Engineering a minibinder against a NifU-like protein

The target was a NifU-like protein from Coxiellaceae: MNYSKEVLDCFFSVRHSGVLMREHSQIKRGEIGTRDQGYVCKLHVRYELDEIKEAKFQAYGSVLAISACEYVCRWLENKTFKDAKKLTAIHICEKLNLSACETYVALIIERLCKKTLKD

The starting binder had this sequence: SKEELEAAIADIERRIDKANRNYFDGQDSAERNAKSAKELEKGYAYYEEVFNKELKELKAIFKELLELQEKQ

Co-folded model of the target and the binder:
């Protein structure tokens, strides 16, 4: 199986892996999946007013899962909540040039983002 | 050969997957065991350092294998 250039660019340049711990910061956290389902993805978002300032992820999974989470964290930074909620699985598939058998990851990450960003 | 390269790539993918799973498990362990925010922060930092060191070596190998595959 060949990964797209876009997937590999994210995988080889991961800089958003980790967690957010700030005593006086506003942070939203979300999680999707279970170990029994074969995946767990967590997203941490720090914001000020309505703007996302920092995003981090933890992913139990593969090269593809890591890459998708990294891309989404990059995309989320400096977005307002209104704009960030517009993220779709289609957007993720297109930007990472995912094959049909890889689209499940985009669906998982879309759901994770919507869960994390809900009020 | 082509077959040997494909097998090496598959092996490195498995090792990367295991390293990431170990990192995730370490983060969960830090969360369960910490008794203060300071202790939690140290736990997170430790497992991130271990993961980054391991992943650096694996990524270097993976990149070389992918470059060889592309040249075929």
């Amino acid at each position: 199986m060949n990964y797209s250039k876009e997937v590999l660019d994210c995988f080889f340049s991961v800089r958003h892996s980790g967690v957010l711990m700030r005593e006086h910061s506003q942070i939203k956290r979300g999680e999707i999946g279970t170990r029994d389902q074969g995946y767990v993805c967590k997203l941490h978002v720090r914001y000020e007013l309505d703007e996302i300032k920092e995003a981090k992820f933890q992913a139990y999974g593969s090269v593809l899962a890591i890459s998708a989470c990294e891309y989404v964290c990059r995309w989320l930074e400096n977005k307002t909540f209104k704009d960030a909620k517009k993220l779709t699985a289609i957007h993720i598939c297109e930007k990472l040039n995912l094959s049909a058998c890889e689209t499940y990851v985009a669906l998982i990450i879309e759901r994770l983002c919507k869960k994390t960003l809900k009020d | 050969s082509k077959e040997e390269l494909e097998a090496a790539i598959a092996d490195i993918e498995r090792r990367i997957d295991k390293a990431n799973r170990n990192y995730f498990d370490g983060q969960d362990s830090a969360e369960r065991n910490a008794k203060s925010a300071k202790e939690l922060e140290k736990g997170y930092a430790y497992y991130e350092e271990v993961f980054n060191k391991e992943l650096k070596e694996l990524k270097a190998i993976f990149k070389e294998l992918l470059e060889l595959q592309e040249k075929q």

All structures and effects were computed rather than measured, with outcomes drawn from comparisons of predicted interfaces.

The first variant combined E31R and E41V. In the binder, Glu31 on helix 1 formed a salt bridge with target Lys42, while Glu41 on helix 2 only grazed target Met21. Predicted binding after these edits was weaker than for the parent sequence, meaning the best design so far. The variant could not be placed reliably on the target. Arginine may have been repelled by Lys42, but neither edit was tested alone.

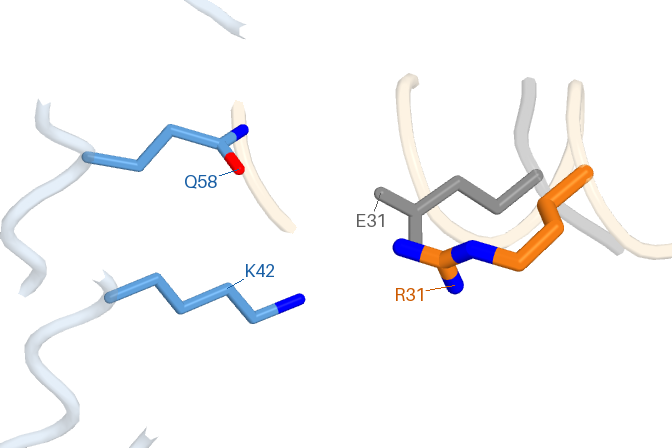
E31R is shown near target Lys42 and Gln58, with the old side chain in gray, the new one in orange and target residues in blue. In every panel, a dashed line is a polar contact in that particular model; some don't hold up in repeat predictions, and the text doesn't count them.

K59W replaced a helix 2 lysine that lay against target Phe11 and Phe12 and hydrogen-bonded to the Phe11 backbone. The prediction was that binding went down, and the modelled complex was uncertain. A rigid indole probably could not reproduce the way the flexible lysine lay along the rings and reached the backbone.

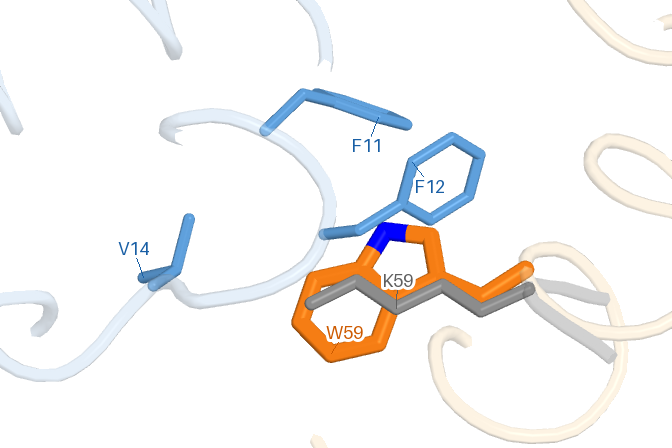
K59W is shown with target Phe11, Phe12 and Val14.

E13M and K59R changed the same lysine together with binder Glu13, on helix 1, which touched and hydrogen-bonded to target Tyr3. Computed binding by this variant trailed that of the parent sequence. No dependable arrangement emerged to explain why, although keeping a positive charge at position 59 was evidently not enough in this pairing.

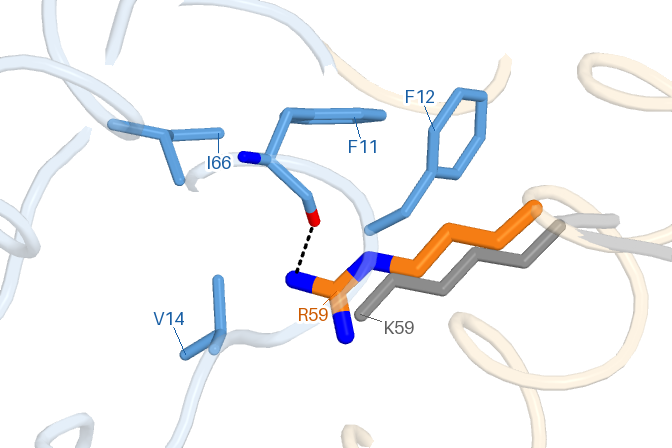
K59R is shown with target Phe11, Phe12, Val14 and Ile66.

D25N removed the charge from a helix 1 aspartate that formed a salt bridge with target Arg35. Predicted affinity was similar to that of the parent sequence, which was retained. The new asparagine hydrogen-bonded to Arg35, suggesting that a neutral polar partner could stand in for the charged one.

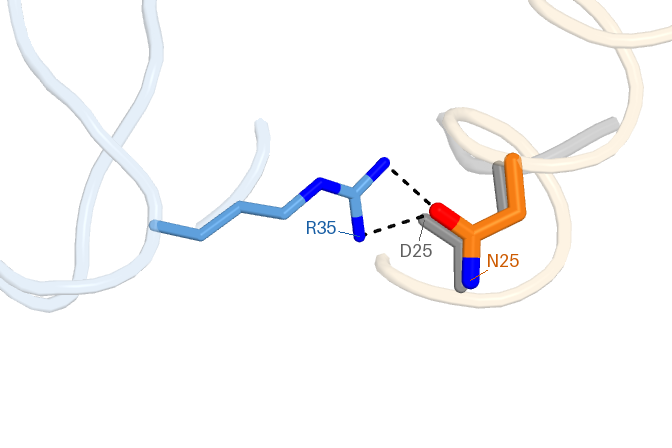
D25N is shown with target Arg35.

I16F enlarged a helix 1 side chain that rested on target Phe11. The modelled effect on binding was neutral, and the edit was not kept. The phenylalanine still met Phe11, and binder Asn20 gained contact with target Tyr60, but binder Lys59 stopped packing against Phe11. These changes may have offset each other.

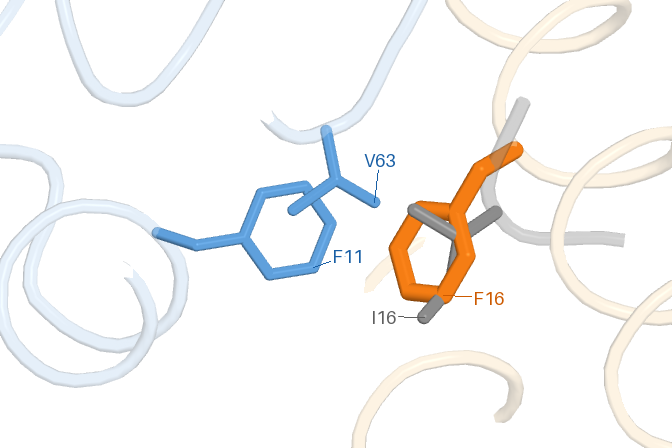
I16F is shown with target Phe11 and Val63.

D17E lengthened an acidic residue on helix 1 that scarcely reached target Gly61. Binding after the edit was predicted to be stronger, and this variant became the parent sequence. Binder Glu17 now lay against target Ser62. Because the charge was unchanged, the benefit probably came from the extra methylene group, which extends reach and also suits a helix better.

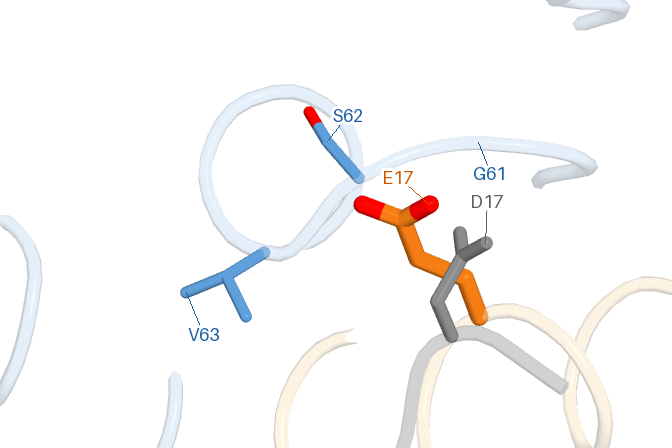
D17E is shown with target Gly61, Ser62 and Val63.

F62M replaced a helix 2 ring nestled among target Tyr3, Phe11, Phe12 and Val63. The calculation indicated a fall in binding and gave no reliable placement. Methionine is hydrophobic too, so this largely aromatic pocket seemed to require the shape of a flat ring as well as a nonpolar surface.

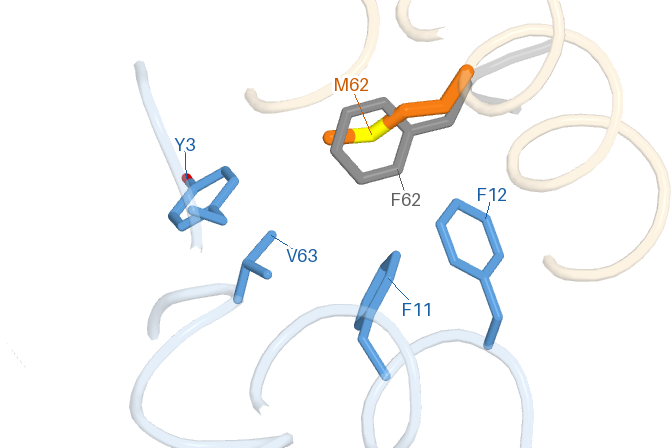
F62M is shown with target Tyr3, Phe11, Phe12 and Val63.

E13M was next paired with R21Y. Binder Glu13 hydrogen-bonded to target Tyr3, and binder Arg21, also on helix 1, leaned on target Tyr60. Predicted binding resembled that of the parent sequence, so neither edit was carried forward. The methionine reached target Tyr3, Leu8, Phe11, Phe12 and Val63, and the tyrosine met target Tyr60 and Gly61. However, hydrogen bonds to Tyr3 and the Phe11 backbone disappeared, as did a salt bridge from binder Asp28 to target Lys42. The new contacts may only have repaid those losses.

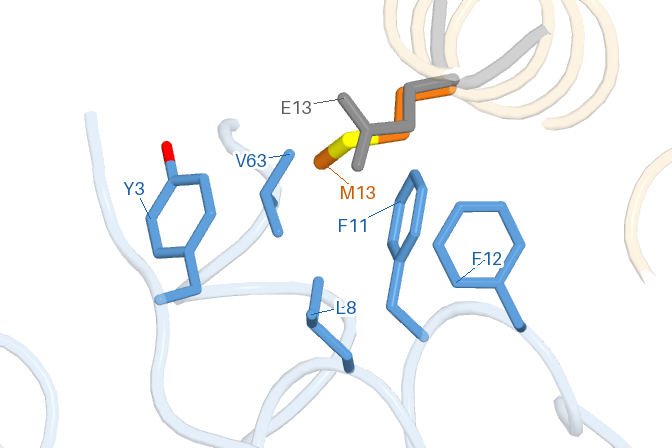
E13M is shown with target Tyr3, Leu8, Phe11, Phe12 and Val63, with the old binder overlaid on the new pose.

D28Q neutralized a helix 1 aspartate that formed salt bridges with target Arg35 and Lys42. Expected affinity was about the same, and the parent sequence stayed. The glutamine merely brushed Lys42, which suggested that these bridges contributed little overall, as is common for ion pairs exposed to water.

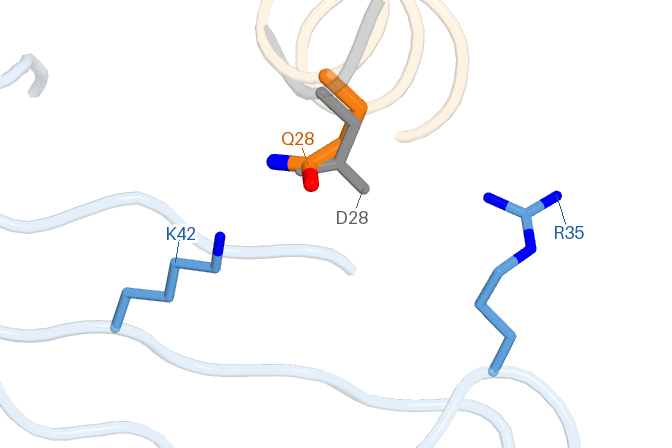
D28Q is shown with target Arg35 and Lys42.

D25I put a nonpolar side chain in place of the aspartate paired with target Arg35. The predicted effect was unfavorable for binding. Isoleucine hardly contacted Arg35, and binder Asp28 lost its bridge to target Lys42. Since asparagine had been tolerated, position 25 appeared to need a polar group able to accept a hydrogen bond from the arginine.

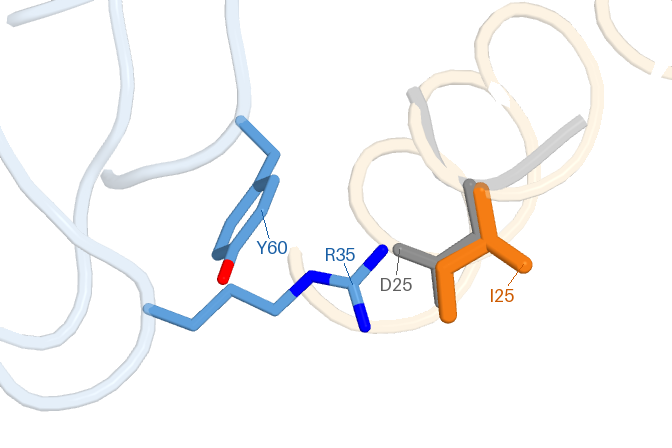
D25I is shown with target Arg35 and Tyr60.

F62N introduced a small amide where the binder's ring met target Tyr3, Phe11, Phe12 and Val63. Modelled binding after this edit was far weaker, with no trustworthy structure for the complex. The loss exceeded that with methionine, probably because asparagine both underfilled the pocket and brought polar atoms into it.

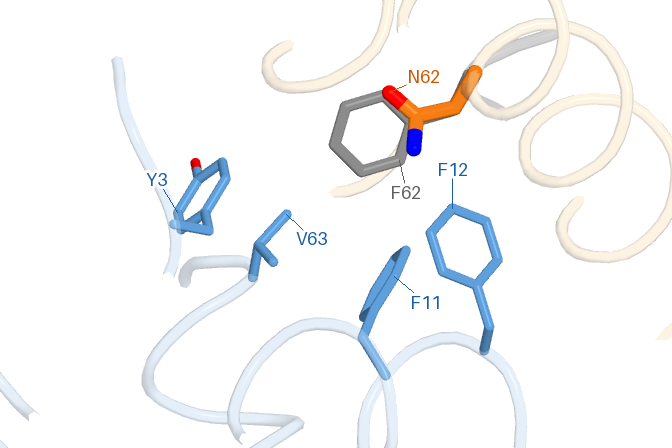
F62N is shown with target Tyr3, Phe11, Phe12 and Val63, with the variant overlaid on the earlier design's pose.

I16Y exchanged the isoleucine beside target Phe11 for tyrosine. Binding was predicted to drop. The tyrosine touched target Phe11 and Ile66 and hydrogen-bonded to the backbone of target Gly61, but other contacts shifted. Binder Glu17 left target Ser62, binder Asn20 moved from Ile66 to target Tyr60 and Gly61, and binder Asp28 lost target Lys42. As phenylalanine had been neutral here, accommodating the hydroxyl may have cost more than its hydrogen bond returned.

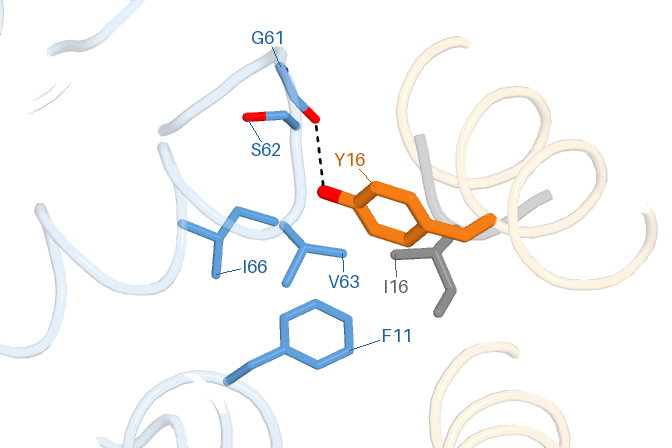
I16Y is shown with target Phe11, Gly61, Ser62, Val63 and Ile66.

F62E substituted glutamate for the ring held by target Tyr3, Phe11, Phe12 and Val63. Computed binding fell far behind that of the parent sequence, and the binder's position was left uncertain. Burying a carboxylate there would probably strip away its water without supplying a countercharge.

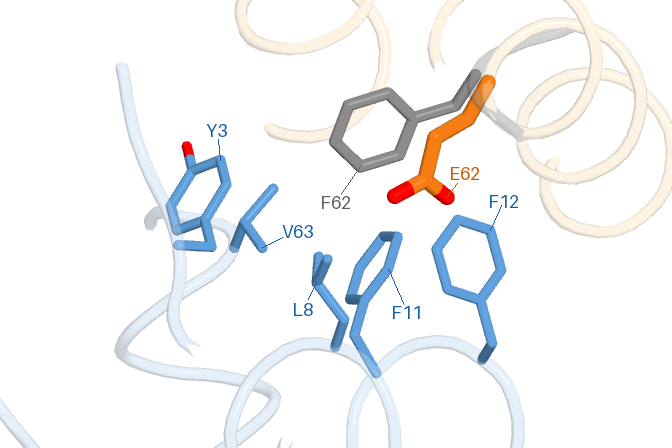
F62E is shown with target Tyr3, Leu8, Phe11, Phe12 and Val63, with the variant overlaid on the earlier design's pose.

R21K and F24I were made together on helix 1. Binder Arg21 contacted target Tyr60, while binder Phe24 spread across target Arg35, Val40, Lys42, Gln58 and Tyr60. Predicted affinity was higher, and both edits entered the parent sequence. The isoleucine sat on the target's strand residues Val40, Gln58, Ala59 and Tyr60, and the lysine touched Tyr60 and Arg35 despite the latter's like charge. Binder Glu17 and Asn20 also shifted onto Tyr60. Smaller side chains may have let the helix settle better against the strands, though neither edit could be credited alone.

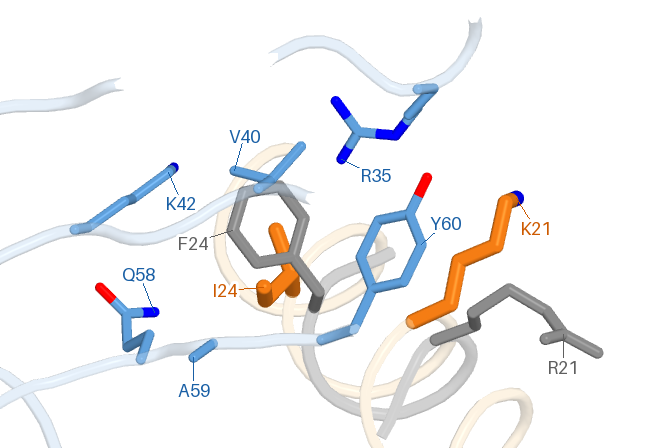
F24I and R21K are shown with target Arg35, Val40, Lys42, Gln58, Ala59 and Tyr60.

E31N and F62Y altered binder Glu31, now in marginal contact with target Arg29, and binder Phe62, which lay against target Phe11, Phe12 and Val63. The computed effect on binding was highly unfavorable, and no reliable complex was obtained. An unwelcome hydroxyl in the pocket would fit the other results at position 62, but E31N may have contributed.

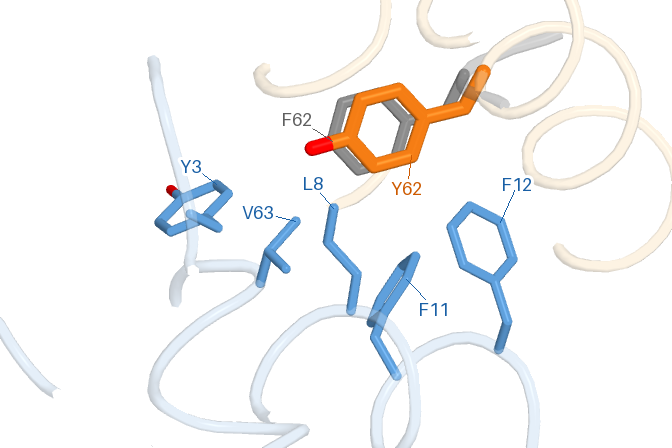
F62Y is shown with target Tyr3, Leu8, Phe11, Phe12 and Val63.

K21V removed the lysine that touched target Tyr60 and sat close to the positive charge of target Arg35. Binding afterward was predicted to be much weaker. Valine kept contact with Tyr60, but binder Glu17 and Asn20 both lost it. Any relief of repulsion was apparently outweighed, perhaps because short, branched valine could not support the surrounding packing as the longer lysine, arginine or tyrosine could.

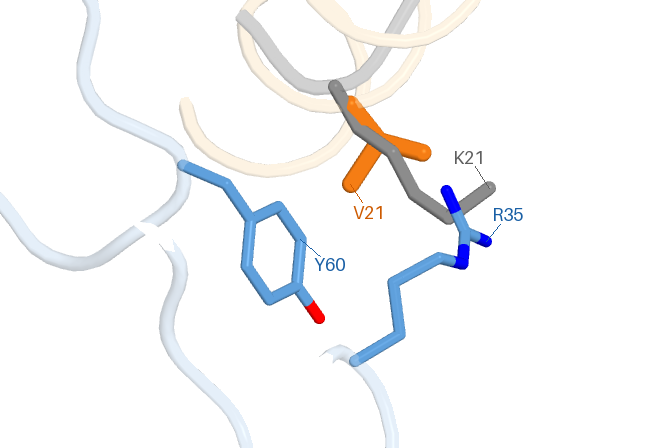
K21V is shown with target Arg35 and Tyr60.

Q27I replaced a helix 1 glutamine that only skimmed target Val19 and Gln58. Here the prediction was a large rise in binding, and the variant became the parent sequence. The isoleucine packed against both residues, while binder Tyr23 gained contact with Gln58 and binder Glu13 rested against target Tyr3 again. A nonpolar side chain probably filled a loosely occupied space next to binder Ile24.

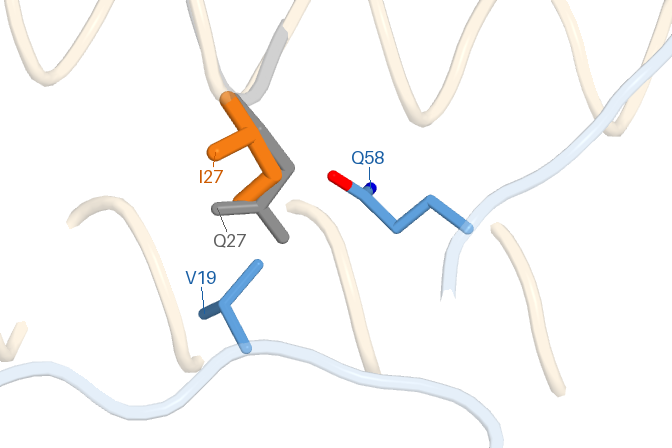
Q27I is shown with target Val19 and Gln58.

I27D changed that isoleucine, seated on target Val19 and Gln58, to aspartate. Modelled binding lagged far behind that of the parent sequence. Aspartate hydrogen-bonded to Gln58 but no longer covered Val19. Binder Glu17 also lost target Tyr60, and binder Glu31 lost a salt bridge with target Arg29. Together with the glutamine result, this suggested that nonpolar packing mattered more here than hydrogen bonding.

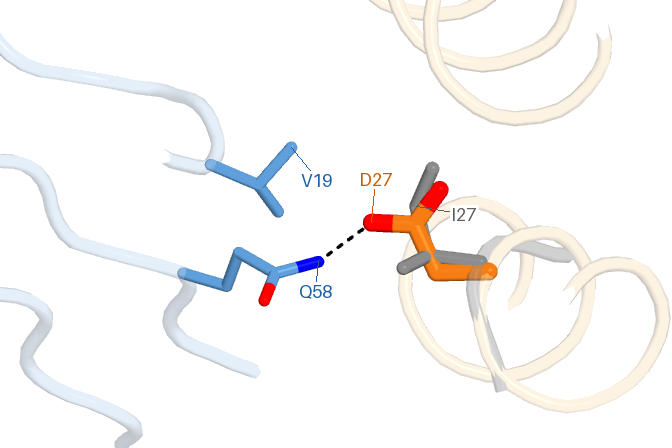
I27D is shown with target Val19 and Gln58.

I24Y and A37L enlarged binder Ile24, which covered target Val40, Gln58, Ala59 and Tyr60, and binder Ala37 on helix 2, which lightly touched target Met21. Predicted affinity was much lower than for the parent sequence. The tyrosine kept Val40 and Tyr60 but traded Gln58 and Ala59 for target Arg35 and Lys42, and the leucine met target Glu23. Binder Glu17 and Asn20 again left Tyr60. A bulky ring may have undone the fit seen after Phe24 was replaced, although the role of A37L could not be separated.

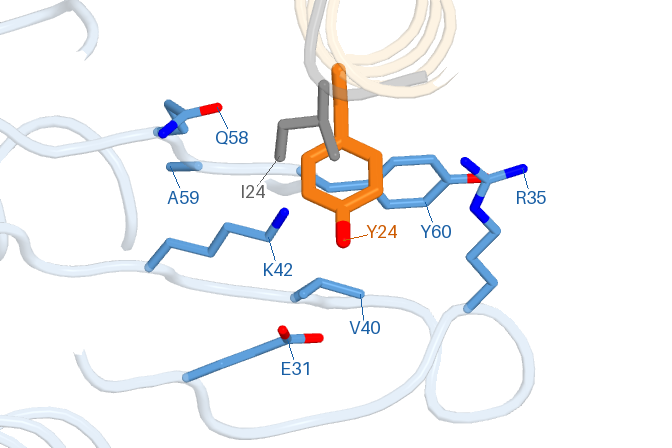
I24Y is shown with target Glu31, Arg35, Val40, Lys42, Gln58, Ala59 and Tyr60.

The best design overall carried D17E, R21K, F24I and Q27I. It had a confidently modelled interface and was predicted to bind far better than the starting binder.

Its sequence was: SKEELEAAIADIERRIEKANKNYIDGIDSAERNAKSAKELEKGYAYYEEVFNKELKELKAIFKELLELQEKQ

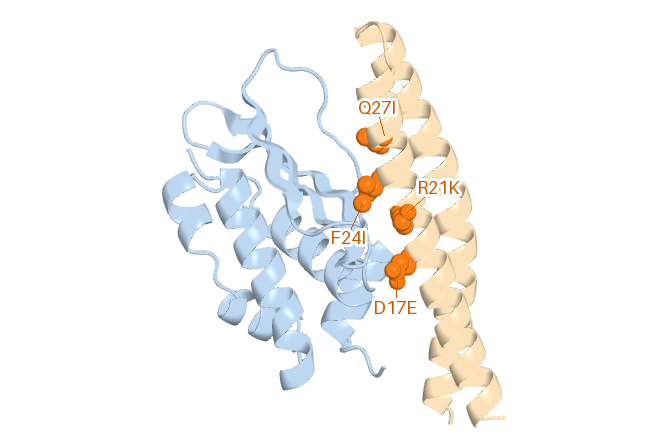
The final complex is shown with the target in pale blue, the binder in pale orange and the side chains that differ from the start as orange spheres.

The predictions favored a binder that covered two patches of this target. At the aromatic patch around target Tyr3, Phe11 and Phe12, they preferred phenylalanine at binder position 62, where every variant carrying a replacement fared worse, especially the polar ones. Binder Lys59 was best left to reach the Phe11 backbone, and position 16 accepted isoleucine or phenylalanine but not tyrosine.

At the patch running from target Val19 across Val40, Gln58 and Tyr60, the predictions favored isoleucine at binder position 27, glutamate at 17, and isoleucine at 24 paired with lysine at 21. Binder position 25 called for a polar partner for target Arg35, whereas the charge at either 25 or 28 appeared dispensable. The choices to avoid were aspartate at 27, valine at 21, isoleucine at 25 and probably a large ring at 24. Overall, predicted binding benefited more from side chains of suitable shape and length than from added bulk or extra hydrogen bonds.